Engineer: The target is bacterial 4-oxalocrotonate tautomerase: MPLVHLSLIKGKSPAYIRAIGDGVHRALMEAYGAPADDRFQLVHQHERDELIYDPDYLGIHRTDDLVIIQIIAGNWRDTPKKKALFAAIAANLARDPGLRPEDVMITLTPNARDEWSFGNGLASYVKDDDAS

The starting nanobody is: QVQLQESGGGLVQAGGSLRLSCAASGRIDGFSRIGWYRQAPGKERELVATINYDDLEIYADSVRGRFTIARDNAKNTVYLQMNSLNPEDTAVYYCNAIEAKTLDADKYQYWGQGTQVTVSS

A model of the two together, with the target as the first chain:
């Protein structure tokens, strides 16, 4: 289950934002094997002064088109899958909606199986050994 | 098109165990989820257990702690281990699989023909 936060400066069209979400989920499908219907995405549109970034950090030039992508996903994926995911996101967003790779910033927050509750107050990945 | 074939049903005494198998005609590692439903005479089909691509296991409250679902991707097979069976578990058990191949959330659902489980007192 990947949970995605997309943060960008307000002013993009709904179609532009949809293309970002689609490109990210398609990358998760290819690199992490997520199915199309395991898709949870929050879009955070900020006023210009509510998304502060360094335009040149590490020699990578960023513009107001910057999208910060946070992905919370289980810690059972390895480094090759993570590398494939980053590359696929950058490539997909360059294709549609046309984002420069320098404006795509990604972080992963890996978590354990016992750190998910999908509802009903249950630890959803923890096997139920209660003999009811 | 994927075909699902159940096996392992039969007659068993109360308190006994059975293991159901669902063999798929293709790879199962691409399914969003795969699992088991059951239908008793005069009742609606109900979820028993399912496992998703991430190994999330969901059980009906009535079977929790007694039934265990398992997936073997190398054999394209899903198993249901049924322990501590009681007469209320008597039903036809169906294998079910969901594929979600497109971003528009179109889903393809596959059903097996079912296998009878009968639990005598």
């Amino acid at each position: 289950m990947p949970l995605v936060h997309l943060s960008l400066i307000k002013g993009k069209s709904p179609a532009y934002i949809r293309a970002i979400g689609d490109g990210v989920h398609r990358a998760l499908m290819e690199a992490y094997g997520a199915p199309a219907d395991d898709r949870f995405q929050l879009v955070h549109q900020h006023e210009r002064d509510e998304l502060i970034y360094d335009p040149d950090y590490l020699g990578i030039h960023r513009t107001d088109d910057l999208v910060i992508i946070q992905i919370i996903a289980g810690n059972w994926r390895d480094t090759p899958k993570k590398k494939a995911l980053f590359a696929a996101i950058a490539a997909n967003l360059a294709r549609d909606p046309g984002l420069r790779p320098e404006d795509v910033m990604i972080t992963l927050t890996p978590n354990a199986r016992d750190e998910w509750s999908f509802g009903n107050g249950l630890a959803s990945y923890v096997k139920d050994d209660d003999a009811s | 098109q994927v075909q699902l074939q159940e096996s392992g049903g039969g007659l068993v005494q109360a308190g006994g165990s059975l293991r159901l198998s669902c063999a798929a005609s293709g790879r199962i590692d691409g399914f969003s989820r795969i699992g088991w439903y059951r239908q008793a005479p005069g009742k609606e089909r109900e979820l028993v257990a399912t496992i998703n691509y991430d190994d999330l296991e969901i059980y009906a409250d009535s079977v929790r702690g007694r039934f265990t679902i398992a997936r073997d991707n190398a054999k394209n097979t899903v198993y249901l281990q049924m322990n501590s069976l009681n007469p209320e578990d008597t039903a036809v058990y169906y294998c079910n699989a969901i594929e979600a191949k497109t971003l528009d959330a179109d889903k393809y659902q596959y059903w097996g023909q079912g296998t009878q489980v009968t639990v005598s007192s």

Analyst: All structures and binding effects here are computed predictions, not laboratory measurements.

Engineer: Numbering each chain sequentially, what do T102P, A105L and K107N do in CDR3? Thr102 grazes the target's Ala36, Ala105 has no steady contact, and Lys107 forms a salt bridge with the target's Asp37.

Analyst: This variant is a far better predicted binder and becomes the parent, the design that further edits build on. The pose shifts. Pro102 packs against the target's Met29 and Glu30 and hydrogen-bonds through its backbone to Arg26. Leu105 lies against Asp22, His25 and Arg26 of the same helix, while Asn107 rests on Pro35 and Ala36, bonding to the latter's backbone. Covering the helix with nonpolar side chains plausibly helps, but the edits share the credit.

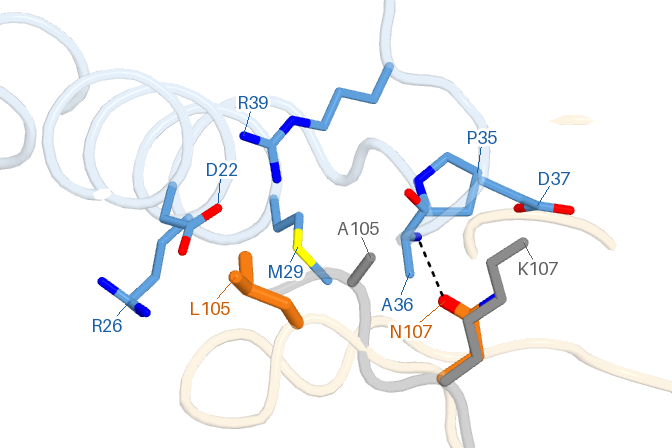
K107N and A105L near target Asp22, Arg26, Pro35 and Asp37, with the old binder laid onto the new pose; old side chains are gray, new ones orange and target residues blue. The close-ups each come from a single predicted structure, whose polar contacts are dashed; the text goes by what most predictions agree on, which may be fewer bonds.

Engineer: What about R33K in CDR1, where the arginine has a salt bridge to the target's Asp37?

Analyst: The result is a better predicted binder, and it takes over as the parent. Lys33 has no steady target contact, and the binder's Tyr53 loses some packing. The binder's Asp54 is no longer close to the like-charged target Asp38, which might help, but the contacts don't really explain the gain.

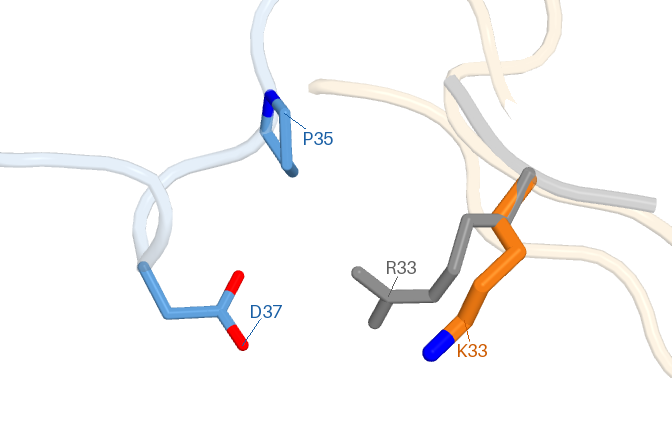
R33K beside target Pro35 and Asp37.

Engineer: Take Y53K, L105P and N107A together. Tyr53, in CDR2, packs along the target's Gly33, Ala34 and Pro35 and hydrogen-bonds to Asp38 and the Met1 backbone. Leu105 covers the target helix, and Asn107 now bonds to both Ala36 and Asp37 of the target.

Analyst: That makes a far poorer predicted binder, so the parent stays. No reliable pose emerges. An aromatic ring, a leucine and a hydrogen-bonding amide all go at once, and any of those losses could be responsible.

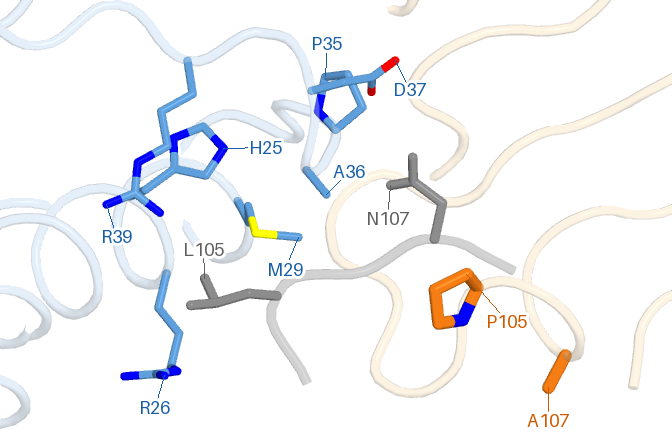
L105P and N107A near target His25, Arg26, Ala36 and Asp37, with the variant laid onto the parent's pose.

Engineer: And L103V? This CDR3 leucine only brushes the target's Arg26.

Analyst: It is about as good a predicted binder as the parent, which is kept. Valine brushes Arg26 just as lightly, so there is probably little packing to lose by shortening this side chain.

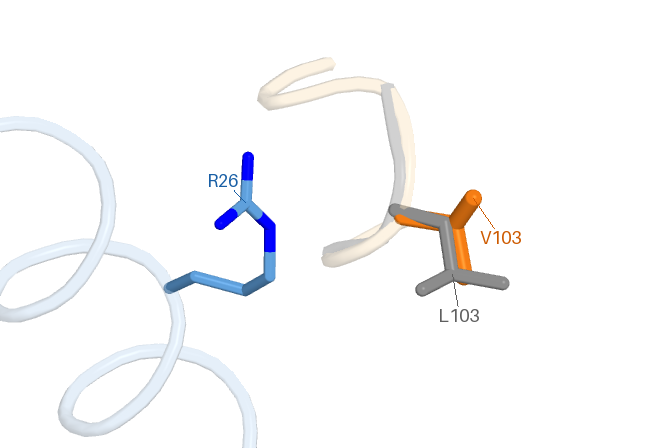
L103V next to target Arg26.

Engineer: How does L56I fare? Leu56, in CDR2, sits against the target's Tyr125.

Analyst: Isoleucine gives a poorer predicted binder and is dropped. It still packs on Tyr125, and the binder's Tyr53 even adds contact with the target's Asp38, so the contacts leave the loss unexplained. Branching closer to the backbone may suit this loop less well.

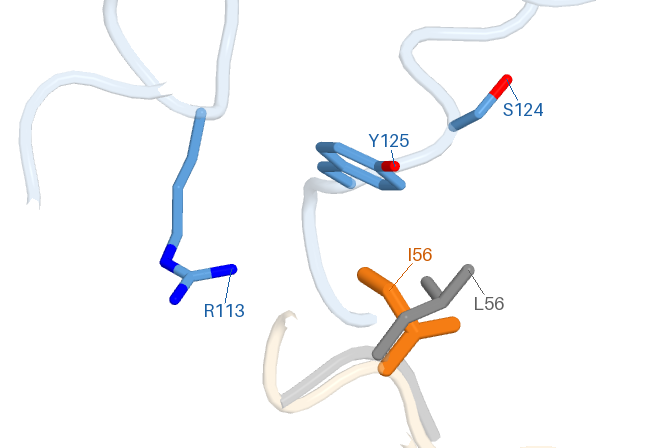
L56I with target Arg113, Ser124 and Tyr125.

Engineer: P102T restores the original threonine, replacing the proline that meets the target's Arg26, Met29 and Glu30. What happens?

Analyst: The variant is a far poorer predicted binder, with no dependable pose, and proline stays. This isolates one of the opening edits and shows that the parent relies on it. The ring probably both fits against the helix and restricts CDR3 to a suitable shape.

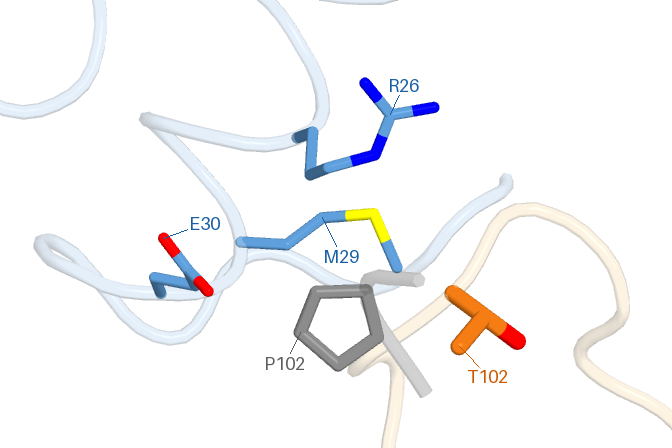
P102T near target Arg26, Met29 and Glu30, with the variant laid onto the parent's pose.

Engineer: What of D54S in CDR2? Asp54 has a salt bridge to the target's Arg77, packs and hydrogen-bonds with Trp76 and Tyr125, and bonds to the Met1 backbone. Its own backbone bonds to the target's Arg113.

Analyst: Serine leaves a far poorer predicted binder, so aspartate remains. Ser54 keeps the packing and the Arg113 bond, but the salt bridge becomes an ordinary hydrogen bond, and the bonds to Met1, Trp76 and Tyr125 vanish. A short, neutral hydroxyl apparently cannot satisfy a site that offers a positive charge and several donors.

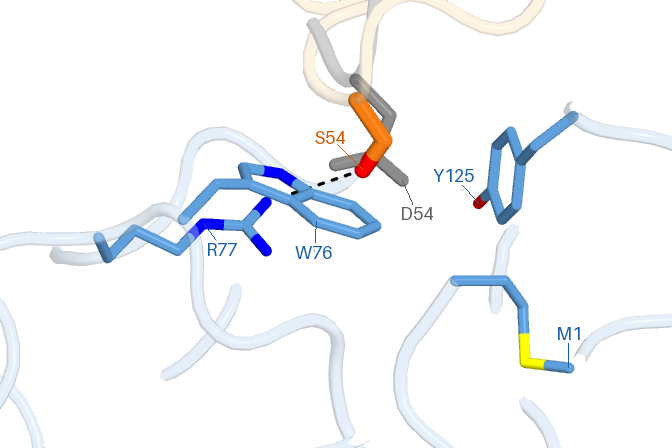
D54S among target Met1, Trp76, Arg77 and Tyr125.

Engineer: Suppose Y53H, L103M and D106G are combined. Tyr53 has its loop packing and hydrogen bonds, Leu103 is marginal, and CDR3's Asp106 just grazes the target's Met29 and Ala36.

Analyst: Together they make a far poorer predicted binder and are discarded. His53 still lies along the target's Gly33 to Pro35 but bonds to neither Met1 nor Asp38. Met103 and Gly106 stay peripheral, while the binder's Ala100 loses the target's Met29 and Asn107 loses its Asp37 bond. Histidine's shorter reach is a plausible cause, though glycine could also loosen CDR3.

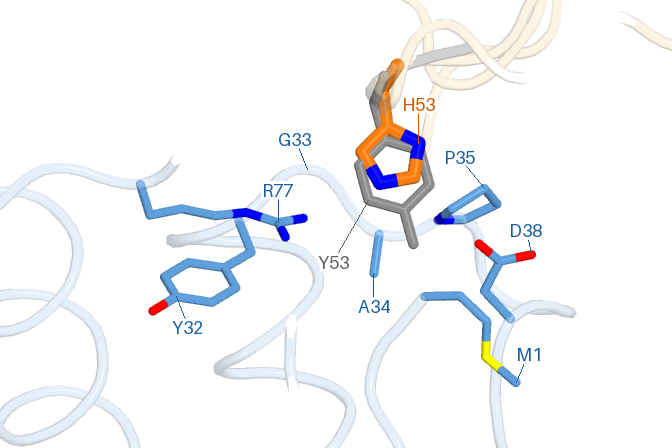
Y53H beside target Met1, Gly33, Ala34, Pro35 and Asp38.

Engineer: With D54G, the side chain that engages the target's Met1, Trp76, Arg77 and Tyr125 is removed. How does that compare?

Analyst: It is a far poorer predicted binder than the parent, which stands. Only the backbone bond to the target's Arg113 survives at this position. Serine keeps the packing and also falls well short, so the carboxylate's interactions seem to be what matters.

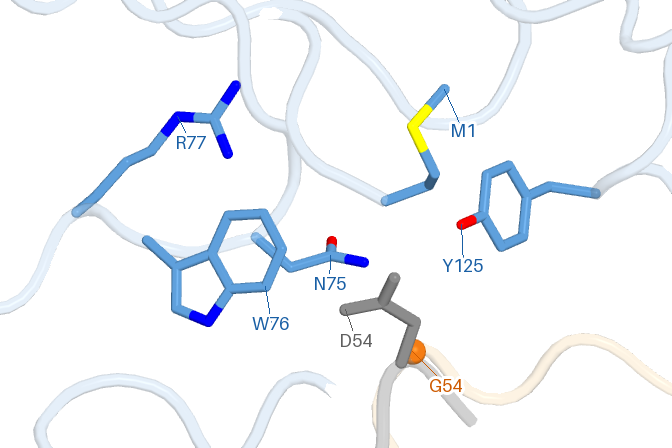
D54G among target Met1, Trp76, Arg77 and Tyr125.

Engineer: Consider Y53F, D54N and N107F. Tyr53 bonds to the target's Met1 and Asp38, Asp54 pairs with its Arg77, and Asn107 bonds to its Ala36 and Asp37.

Analyst: A far poorer predicted binder results, without a trustworthy pose, and nothing carries forward. Phe53 and Asn54 roughly preserve shape but give up a hydroxyl and a charge, and Phe107 replaces an amide with a bulky ring. Lost polar interactions are a likely cause, though the edits can't be separated.

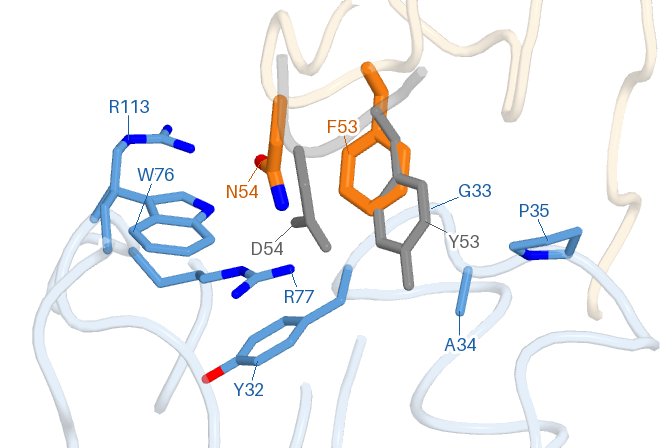
Y53F and D54N near target Gly33, Pro35, Trp76 and Arg77, with the variant laid onto the parent's pose.

Engineer: Does D106M change anything? The aspartate makes only glancing contact with the target's Met29 and Ala36.

Analyst: As a predicted binder it is roughly level with the parent, so the edit isn't adopted. Methionine makes the same glancing contacts. The binder's Asn107 gains packing on Ala36 while Ala100 loses it on Met29. Position 106 seems too peripheral for its charge to matter much.

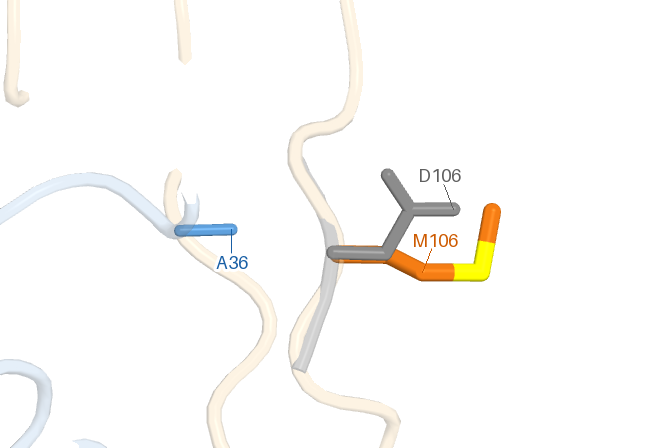
D106M next to target Ala36.

Engineer: How about Y53R, I98V and L103I? Tyr53 lies along the target's Gly33 to Pro35, while CDR3's Ile98 and Leu103 only skim the target's Pro35 and Arg26, respectively.

Analyst: This is a far poorer predicted binder, and the parent holds. Arg53 hardly reaches Gly33, and Val98 and Ile103 remain marginal. The pose shifts: the binder's Leu56 and Ile58 pick up packing, but Asp54 loses its bonds to the target's Met1, Arg113 and Tyr125. Losing the tyrosine may unseat its neighbour, although the other edits could contribute.

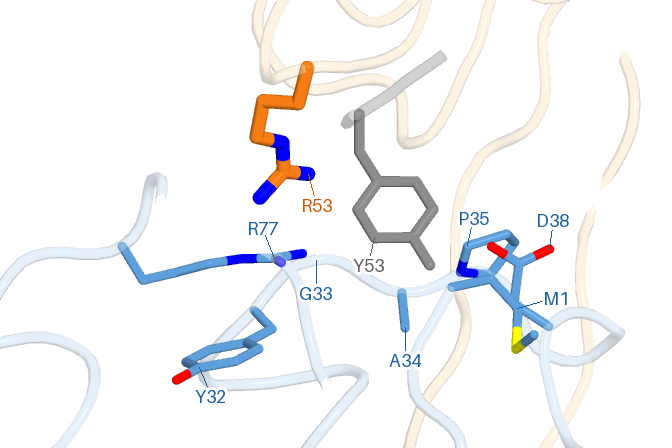
Y53R beside target Met1, Gly33, Pro35 and Asp38.

Engineer: And Y53T alone, replacing the tyrosine that spans the target's Gly33 to Pro35 and bonds to Met1 and Asp38?

Analyst: Even alone, it yields a far poorer predicted binder with no convincing pose, so tyrosine is retained. Threonine has a hydroxyl, but presumably lacks both the flat surface to cover that loop and the length to reach those partners.

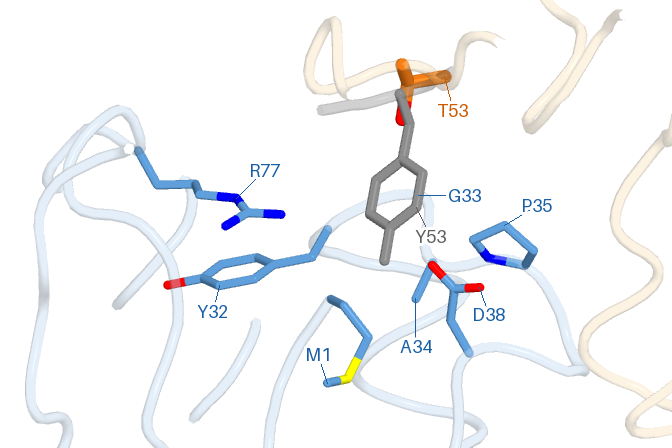
Y53T beside target Met1, Gly33, Ala34, Pro35 and Asp38.

Engineer: What do S32M, A100W and L105R do? CDR1's Ser32 bonds to the target's Gly33 backbone and touches Pro35. In CDR3, Ala100 packs against the target's Met29, and Leu105 against Asp22, His25 and Arg26.

Analyst: They produce a far poorer predicted binder and are set aside. No pose can be assigned with confidence. Methionine and tryptophan may crowd places that hold small residues, and arginine would bring positive charge near the target's Arg26, but none is tested alone.

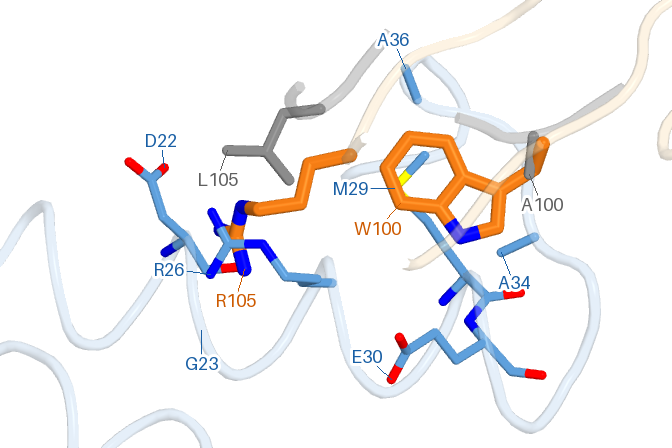
L105R and A100W near target Asp22, Arg26, Met29 and Ala36, with the variant laid onto the parent's pose.

Engineer: Then there are Y53E, P102T and D106N, replacing the tyrosine on the target's Gly33 loop, the proline on its helix and the aspartate that grazes its Ala36.

Analyst: The combination is a far poorer predicted binder, lacks a reliable pose and leaves the parent in place. P102T already does comparable damage alone. Glu53 might also be repelled by the target's Asp38, but neither its effect nor that of Asn106 can be singled out.

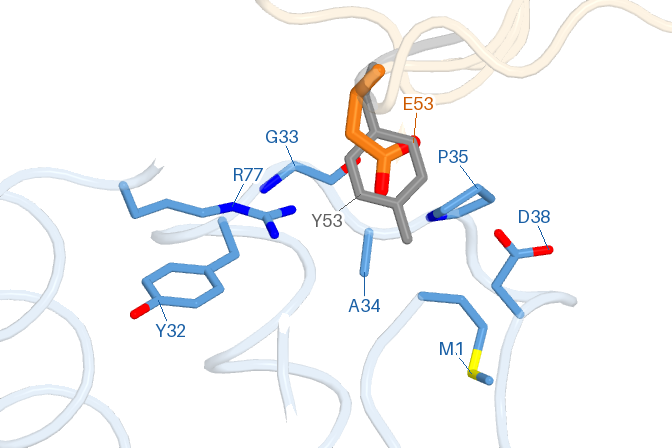
Y53E beside target Met1, Gly33, Pro35 and Asp38.

Engineer: Which design comes out best?

Analyst: The one carrying R33K, T102P, A105L and K107N. It is a far better predicted binder than the start, with a moderately confident modelled interface. Its sequence is: QVQLQESGGGLVQAGGSLRLSCAASGRIDGFSKIGWYRQAPGKERELVATINYDDLEIYADSVRGRFTIARDNAKNTVYLQMNSLNPEDTAVYYCNAIEAKPLDLDNYQYWGQGTQVTVSS

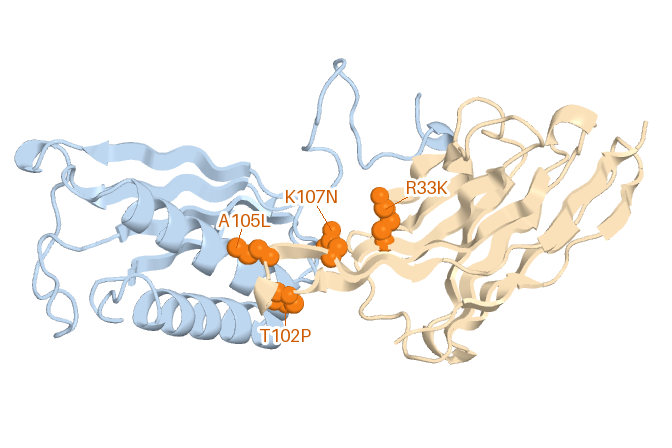
The whole final complex, with the target pale blue, the binder pale orange and side chains that differ from the start as orange spheres.

Engineer: So what does this target want from a binder?

Analyst: The predictions most clearly favor three binder residues: Tyr53, with a ring for the target's Gly33 to Pro35 and a hydroxyl for polar partners; Asp54, with a carboxylate for the target's Arg77, Trp76 and Tyr125; and Pro102 against the target helix. They also prefer leucine to isoleucine at 56 and lysine to arginine at 33, for less clear reasons.

Leu105 on the helix, Asn107 at the target's Ala36 and Asp37, and small residues at 32 and 100 look suitable, though they are only changed in combinations. The binder's Asp55 and Glu57 form salt bridges to the target's Arg113 and Lys127 but go untested. Positions 103 and 106 tolerate valine and methionine, respectively, without gain. Above all, the predictions favor designs that avoid replacing the ring at 53, removing the carboxylate at 54 or giving up the proline at 102.